The target is a DUF4352 domain-containing protein.

Target sequence: MNINHIRKPALAASAALILGLTMSACSAETGGSGTDAGQPAATAPETVETPAPEAPAAPSVGVPFTADMGNGNTARITVVSAEYSDTASTQSFAPAAQNGGFLVLDVLWETEAGVTSSNPLYFNAKDAEGRAGEYYMFADNQLGSGEVQVGDKSRGTVVFDIAPGPATVVITDPLLQEAARIQVGG

Starting minibinder sequence: SDDDDDDEEMDEFFEFMQKMMSMLQNEEIIEKVEEELEKVFKKEKGDPEEMYEEMYEIFKKYLRRARS

Backbone model:
Amino acid sequence: MNINHIRKPALAASAALILGLTMSACSAETGGSGTDAGQPAATAPETVETPAPEAPAAPSVGVPFTADMGNGNTARITVVSAEYSDTASTQSFAPAAQNGGFLVLDVLWETEAGVTSSNPLYFNAKDAEGRAGEYYMFADNQLGSGEVQVGDKSRGTVVFDIAPGPATVVITDPLLQEAARIQVGG
Amino acid sequence: SDDDDDDEEMDEFFEFMQKMMSMLQNEEIIEKVEEELEKVFKKEKGDPEEMYEEMYEIFKKYLRRARS
């Protein structure tokens, strides 16, 4: 959708601008009449700079959340479960955990608007000391990387070799900006 | 046909590599991964297990970099 057309940026922006006139342009408050709607003091600073990533809602395991993927594309992401396990692969050559075990996330990725791409890179985990877990690339049934159309789903695991105990799962957008945090293992 | 075991292992490894490469998305990182993989592949080692381990370490390094 976005990439197939050389003029894609202009075309997609034009369509979004027509529909977004009531939303994006208005939230910028085109210098509007000043005092009649919102006072200038509240005008732009917060809404212009931080509207999309207003401190991620504190999602939890099993609860879907919506993430802005840019360009009008929105994902709906659910960490269906998060379990710590001694094993995460049936492959004979898969190495054993180096930090005590594996945090196994079962992820459901859906597209709520536009087209988004699932990707295990958008997931990270930090242990109780803030140390990043190692993505375990040998895991069974891994979440795929690729386009997910509205009404379609991508489901799979994202697994980290990480110390046992409390952990923070950090989920990002394609620019690796934080979209959500989920506390697990506590 | 009797070479299917070797072809199957190599096919699984290629699928694994394609999956890892598709995750990276950043062209600069992809080029570096390809360059390092090529060096490992060009080594004339008799032990394929060591070759696979080196390649896995390359992906581990660059997947870590891509997430930071």

All the structures and changes in binding described here are computed predictions, with no measurements behind them.

## Mutant 1: Q25P

What does Q25P do in the binder loop after helix 1?

Result: The modelled interface deteriorates. Q25 hydrogen-bonds to the target's Y122, while proline rests against the target's L121 in a shifted pose. Proline's ring cannot form that bond, which may explain the loss. The starting design remains the baseline.

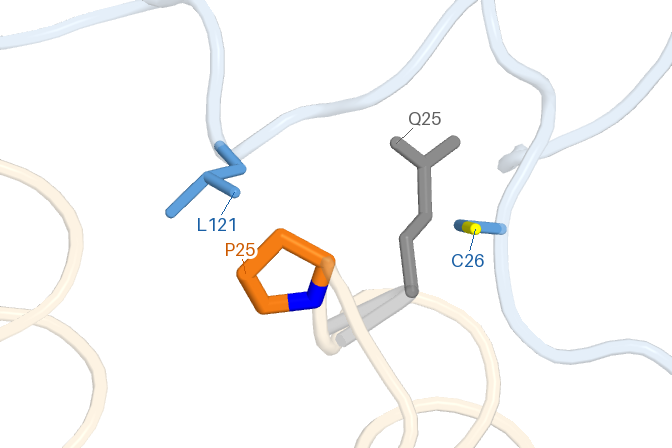
Q25P near target C26 and L121, with the old binder overlaid on the new pose, the old side chain gray, the new one orange and target residues blue. Throughout, dashed lines are the polar contacts of just the one model drawn; only those that persist from model to model count as bonds in the text.

## Mutant 2: S22A+Y56R+R64L

How does the binder respond to S22A in helix 1 with Y56R+R64L in helix 3?

Result: It comes out far behind in the prediction, with no reliable pose. In the baseline, S22 hydrogen-bonds to target S145, Y56 lies against target F93, M137 and F138, and R64 forms a salt bridge with target E134. The mutant removes both polar partners and puts a charge beside a hydrophobic patch, and any of these changes could be responsible.

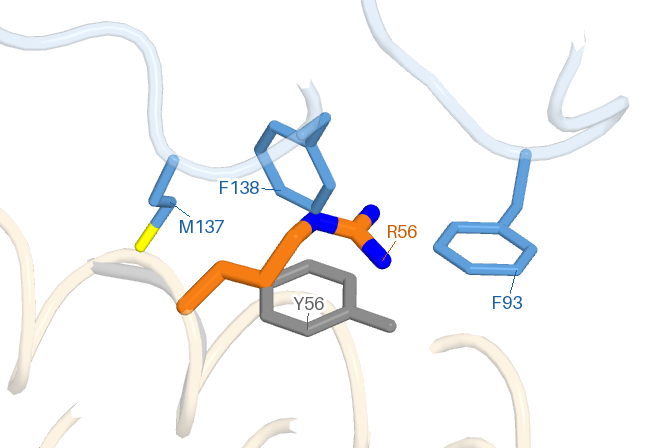
Y56R overlaid on the baseline pose, with target F93, M137 and F138.

## Mutant 3: M23L

Can leucine stand in for methionine in helix 1, as M23L?

Result: The modelled interface deteriorates sharply, and the binder's placement becomes uncertain. M23 nestles against target P120 and Y135 while its backbone hydrogen-bonds to target N119. Leucine is also hydrophobic, so the site may depend on methionine's longer, unbranched shape.

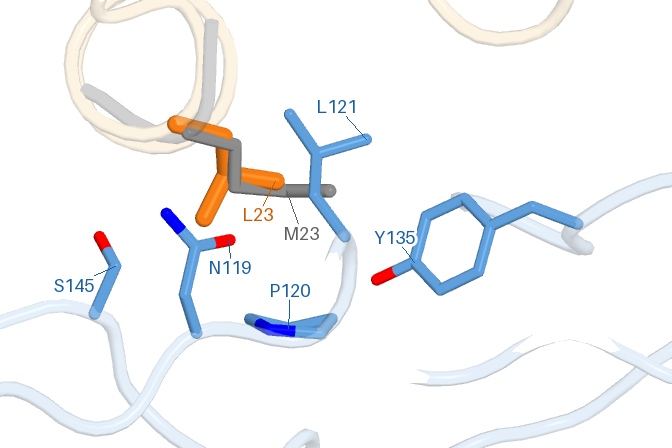
M23L overlaid on the baseline pose, with target N119, P120, L121, Y135 and S145.

## Mutant 4: S22N+F59R+R64M

What happens with S22N in helix 1 and F59R+R64M in helix 3?

Result: This mutant falls far behind in the prediction and has no dependable pose. It alters the hydrogen-bond partner of target S145, removes the charge that pairs with target E134, and replaces the ring lying on target M137 with a charged chain. Each is a plausible cost, but their effects cannot be separated.

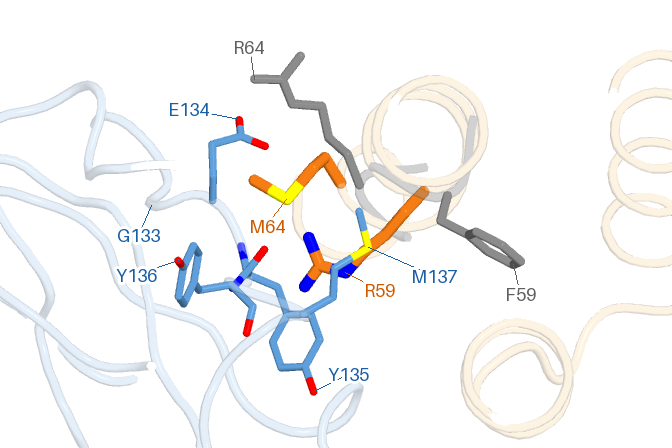
F59R+R64M overlaid on the baseline pose, with target G133 through M137.

## Mutant 5: Q25P+E49L+A66L

How does Q25P fare alongside E49L+A66L in helix 3?

Result: The modelled interface improves greatly, making this the new baseline. E49 has no lasting target contact, whereas L49 reaches target F93. P25 again trades the bond to target Y122 for contact with target L121, and L66 meets that same leucine with more hydrophobic surface than alanine offers.

As the pose shifts, binder Y52 joins in at target F93, and binder Y56 gains contact with target P95 and a hydrogen bond to the backbone of target Y135. Binder R67 leaves target L121 and Y135. Since Q25P alone is unfavorable, the gain probably involves one or both leucines.

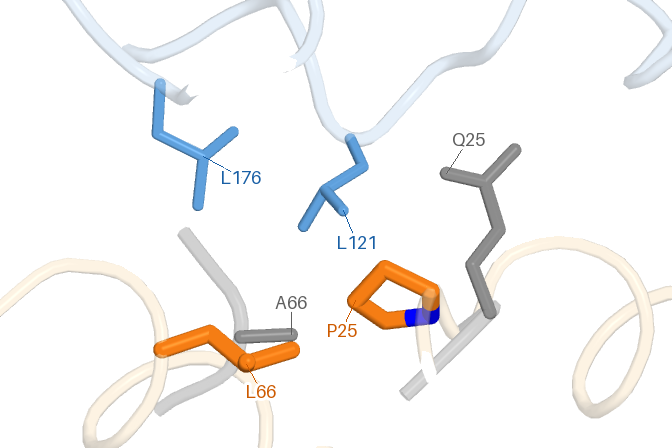
Q25P+A66L near target L121 and L176, with the old binder overlaid on the new pose.

## Mutant 6: K43F

Does an aromatic ring in helix 2, K43F, make a difference?

Result: The prediction is essentially unchanged, and the baseline stays. The pose moves, but neither side chain keeps hold of the target, so the ring seems to have no partner to work with.

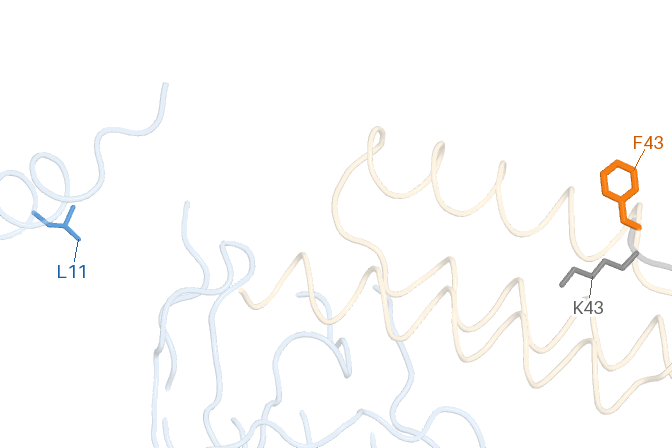
K43F with target L11.

## Mutant 7: Y56F

What follows when Y56F removes a hydroxyl from helix 3?

Result: The mutant comes out far behind in the prediction. Y56 touches target P95, Y136, M137 and F138 and hydrogen-bonds to the backbone of target Y135. F56 cannot make that bond and meets only target F93 and F138. In the altered pose, binder Y52 loses target F93, though binder R67 regains target L121. The hydroxyl probably holds the ring in place along this target loop.

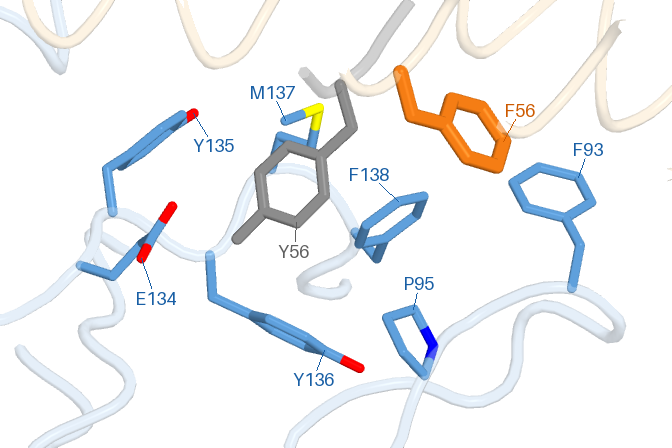
Y56F with target F93, P95 and E134 through F138.

## Mutant 8: K60R

Is one positive side chain equivalent to another in helix 3, as in K60R?

Result: The modelled interface deteriorates severely. K60 lies against target E134, but R60 settles on target M137. The binder shifts, its Y52 leaves target F93, and its Y56 loses both target P95 and the backbone hydrogen bond. Arginine's bulkier tip may disturb this neighboring network despite keeping the charge.

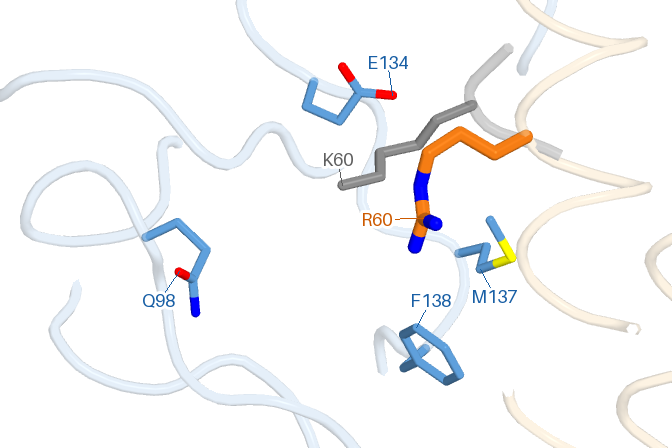
K60R with target Q98, E134, M137 and F138.

## Mutant 9: E34D+F59L

What comes of E34D in helix 2 together with F59L in helix 3?

Result: The pair ends up far behind in the prediction, without a trustworthy pose. E34 has no regular target partner, while F59 covers target Y135 and M137. Losing that broad ring is the likelier cause, although aspartate could also weaken helix 2.

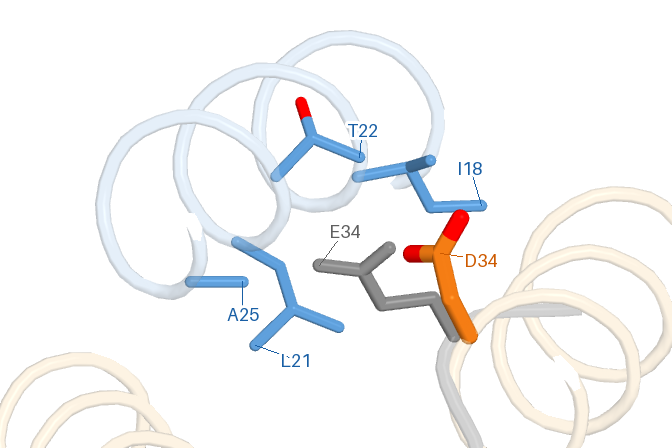
E34D overlaid on the baseline pose, with target I18, L21, T22 and A25.

## Mutant 10: M17S+K42R+Y56P

How do M17S, K42R and Y56P, spread across the binder's helices, work together?

Result: The modelled interface deteriorates heavily. Binder positions 17 and 42 have no consistent target contact before or after. In a shifted pose, P56 retains only target M137 and F138, lacking tyrosine's reach and hydrogen bond. Proline also tends to disrupt helices, making it the main suspect.

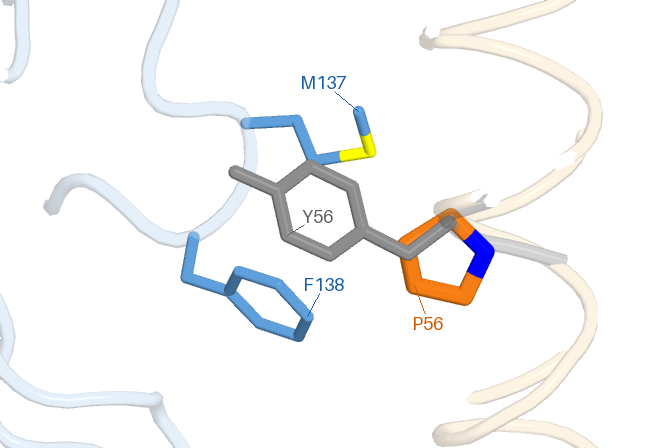
Y56P near target M137 and F138, with the old binder overlaid on the new pose.

## Mutant 11: L66F

What is the effect of L66F near the end of helix 3?

Result: It lands far behind in the prediction, and no convincing pose emerges. L66 sits against target L121, as the original alanine does. With both aliphatic residues accommodated, phenylalanine may simply be too large or rigid here.

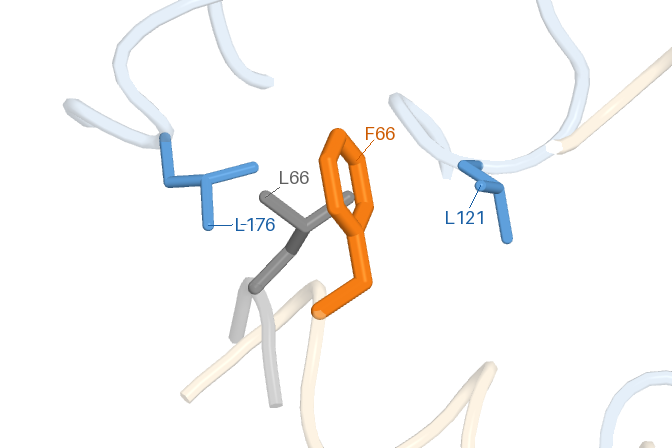
L66F with target L121 and L176.

## Mutant 12: K42M+Y52W+Y56M

What if K42M in helix 2 accompanies Y52W+Y56M in helix 3?

Result: The modelled interface deteriorates by a wide margin. Binder position 42 still has no steady partner, and W52 keeps tyrosine's contacts with target F93 and F138. M56, however, touches only target F138, and the shifted pose separates binder K60 from target E134. Losing Y56's ring and hydrogen bond is again a likely cause, though it is not isolated here.

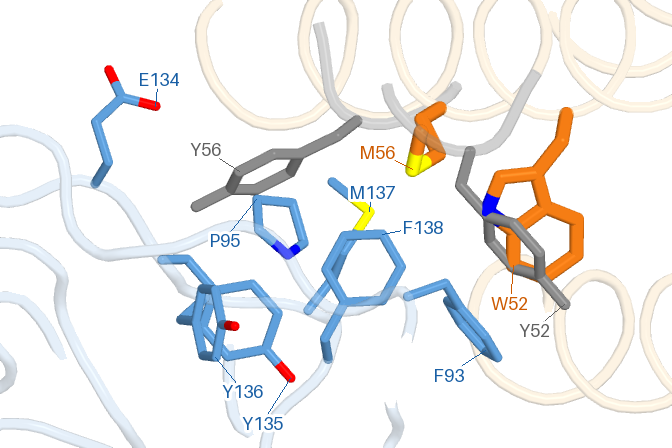
Y52W+Y56M with target F93, P95 and E134 through F138.

## Mutant 13: E44I+K45I

Does it matter if E44I+K45I makes the loop before helix 3 hydrophobic?

Result: The mutant comes out about level in the prediction, so the baseline is kept. Neither position engages the target consistently, whether charged or hydrophobic. A change in pose brings binder F16 onto target F93, with no clear net benefit.

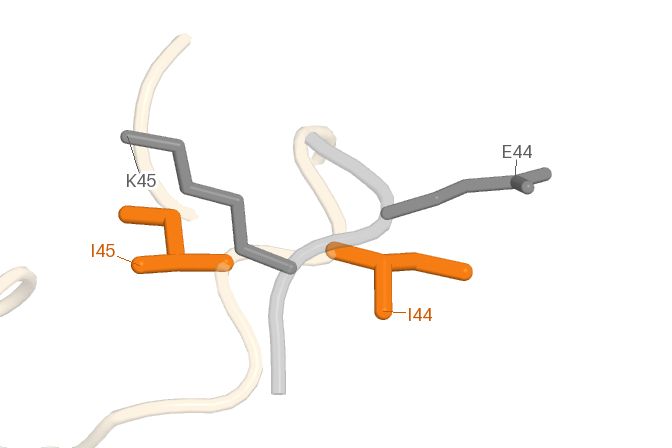
E44I+K45I with the old binder overlaid on the new pose and no target residue near enough to draw.

## Mutant 14: P25E+F41H

How does the binder take P25E in the loop after helix 1, plus F41H in helix 2?

Result: The modelled interface deteriorates markedly. E25 exchanges proline's contact with target L121 for hydrogen bonds to target N119 and Y122. H41 reaches target M1, where F41 has no stable contact. The pose also shifts, bringing binder F16 to target F93 and binder M20 to target Y135. These mostly added contacts do not explain the outcome.

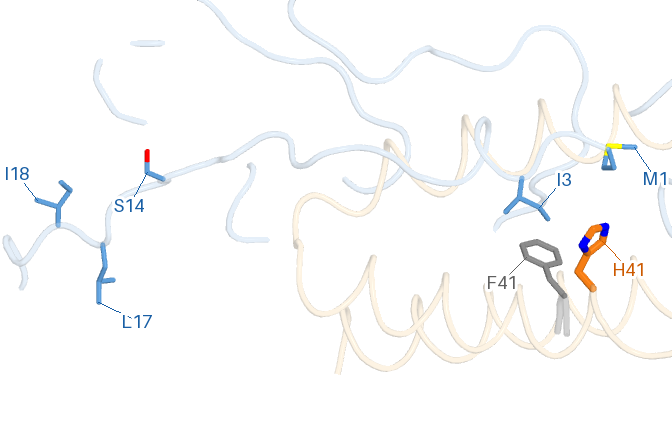
F41H with target M1, I3, S14, L17 and I18.

## Mutant 15: M20Q

What does a polar side chain in helix 1, M20Q, bring?

Result: The mutant comes out ahead in the prediction and becomes the baseline. Q20 preserves methionine's contact with target M137 and adds a hydrogen bond to target Q142, while binder F16 meets target F93 in the adjusted pose. Glutamine probably suits this spot because it offers similar length and an amide tip for the polar neighbor.

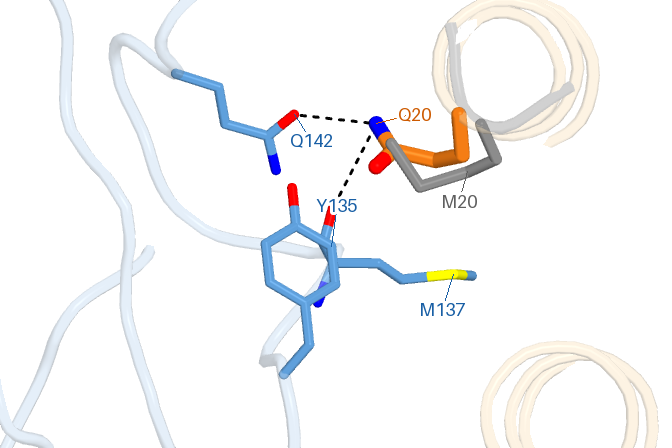
M20Q with target Y135, M137 and Q142.

## Mutant 16: E9N+M23Q+K60S

What happens when E9N+M23Q in helix 1 is combined with K60S in helix 3?

Result: The modelled interface deteriorates drastically, leaving the pose unresolved. E9 only grazes target S92 and F93. M23, by contrast, is set against target P120, L121 and Y135, a largely hydrophobic site that may suit an amide poorly. Serine is also probably too short to replace K60 against target E134. No single substitution can be blamed.

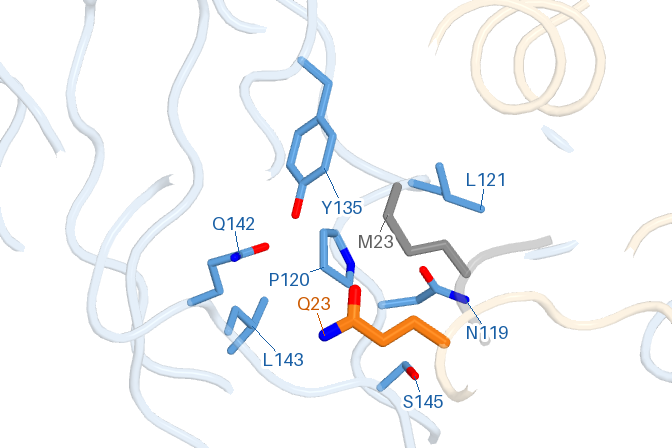
M23Q with target N119, P120, L121, Y135, Q142, L143 and S145.

## Mutant 17: F16L+R67K

How does F16L in helix 1 pair with R67K at the end of helix 3?

Result: The modelled interface improves, and both substitutions enter the baseline. L16 keeps phenylalanine's contacts with target F93, M137 and F138. K67 retains arginine's hydrogen bonds to target N124 and the backbone of target F123, and adds contact with target L121.

The pose shifts so that binder E9 meets target F93, binder Q20 hydrogen-bonds to target Y135, and binder F41 touches target I3. Smaller side chains may let the surfaces settle together, but neither substitution is tested alone.

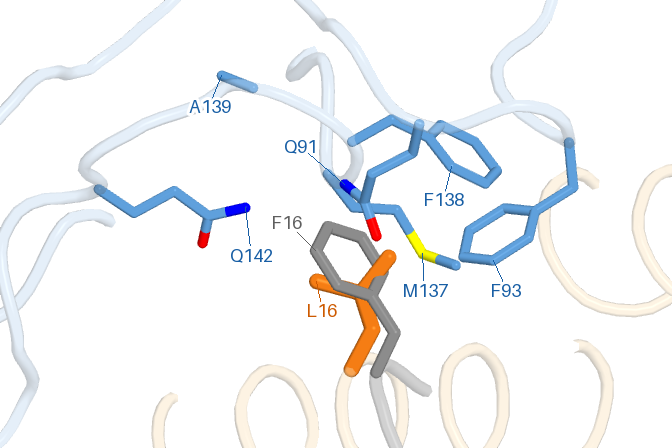
F16L with target Q91, F93, M137, F138, A139 and Q142.

## Mutant 18: M55F

What does M55F do in helix 3?

Result: It comes out behind in the prediction and is not kept. F55 reaches target M137, where M55 has no persistent contact. Meanwhile, binder F13 loses target M137 and F138, and binder M17 loses target M137. The new ring seems to crowd out existing packing from helix 1.

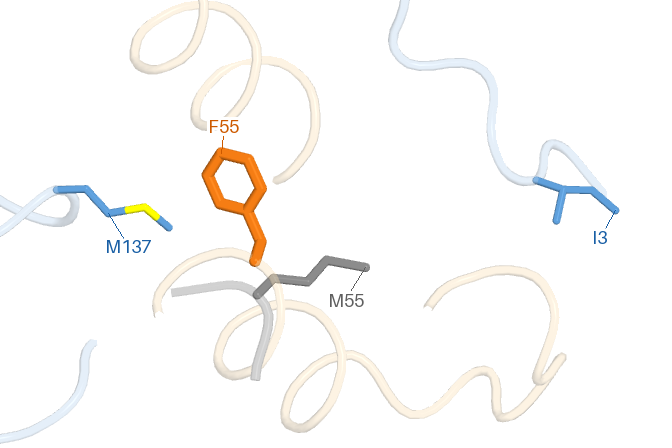
M55F with target I3 and M137.

## The final design

The best design is mutant 17, which carries F16L+M20Q+Q25P+E49L+A66L+R67K. It comes out far ahead of the start in the prediction, and its interface is modelled with confidence.

Final sequence: SDDDDDDEEMDEFFELMQKQMSMLPNEEIIEKVEEELEKVFKKEKGDPLEMYEEMYEIFKKYLRRLKS

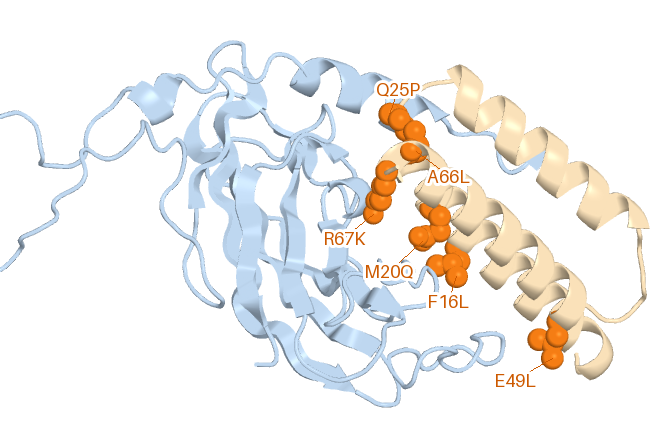
The final complex, with the target pale blue, the binder pale orange and side chains that differ from the start shown as orange spheres.

## What this target wants

The predictions favor hydrophobic coverage of the target's loop residues F93, M137 and F138. Binder F13, L16 and M17 provide it from helix 1, and L49, Y52, Y56 and F59 from helix 3. Position 56 favors tyrosine, whose ring packs while its hydroxyl can bond to the target backbone. Every mutant replacing Y56 or F59 falls far behind, though only Y56F is tested alone.

Around target P120, L121 and Y135, the predictions favor methionine at binder position 23, with leucine at 63 and nothing as bulky as phenylalanine at 66. Polar binder residues complete the modelled interface: Q20 bonds to target Y135 and Q142, S22 to target S145, and K67 to target F123 and N124, while K60 and R64 meet target E134.

The predictions argue against treating similar side chains as interchangeable, since M23L, Y56F and K60R are each very costly. They also discourage extra bulk at binder position 55, and show no clear reward for hydrophobic residues at positions 43 to 45, which do not engage the target steadily.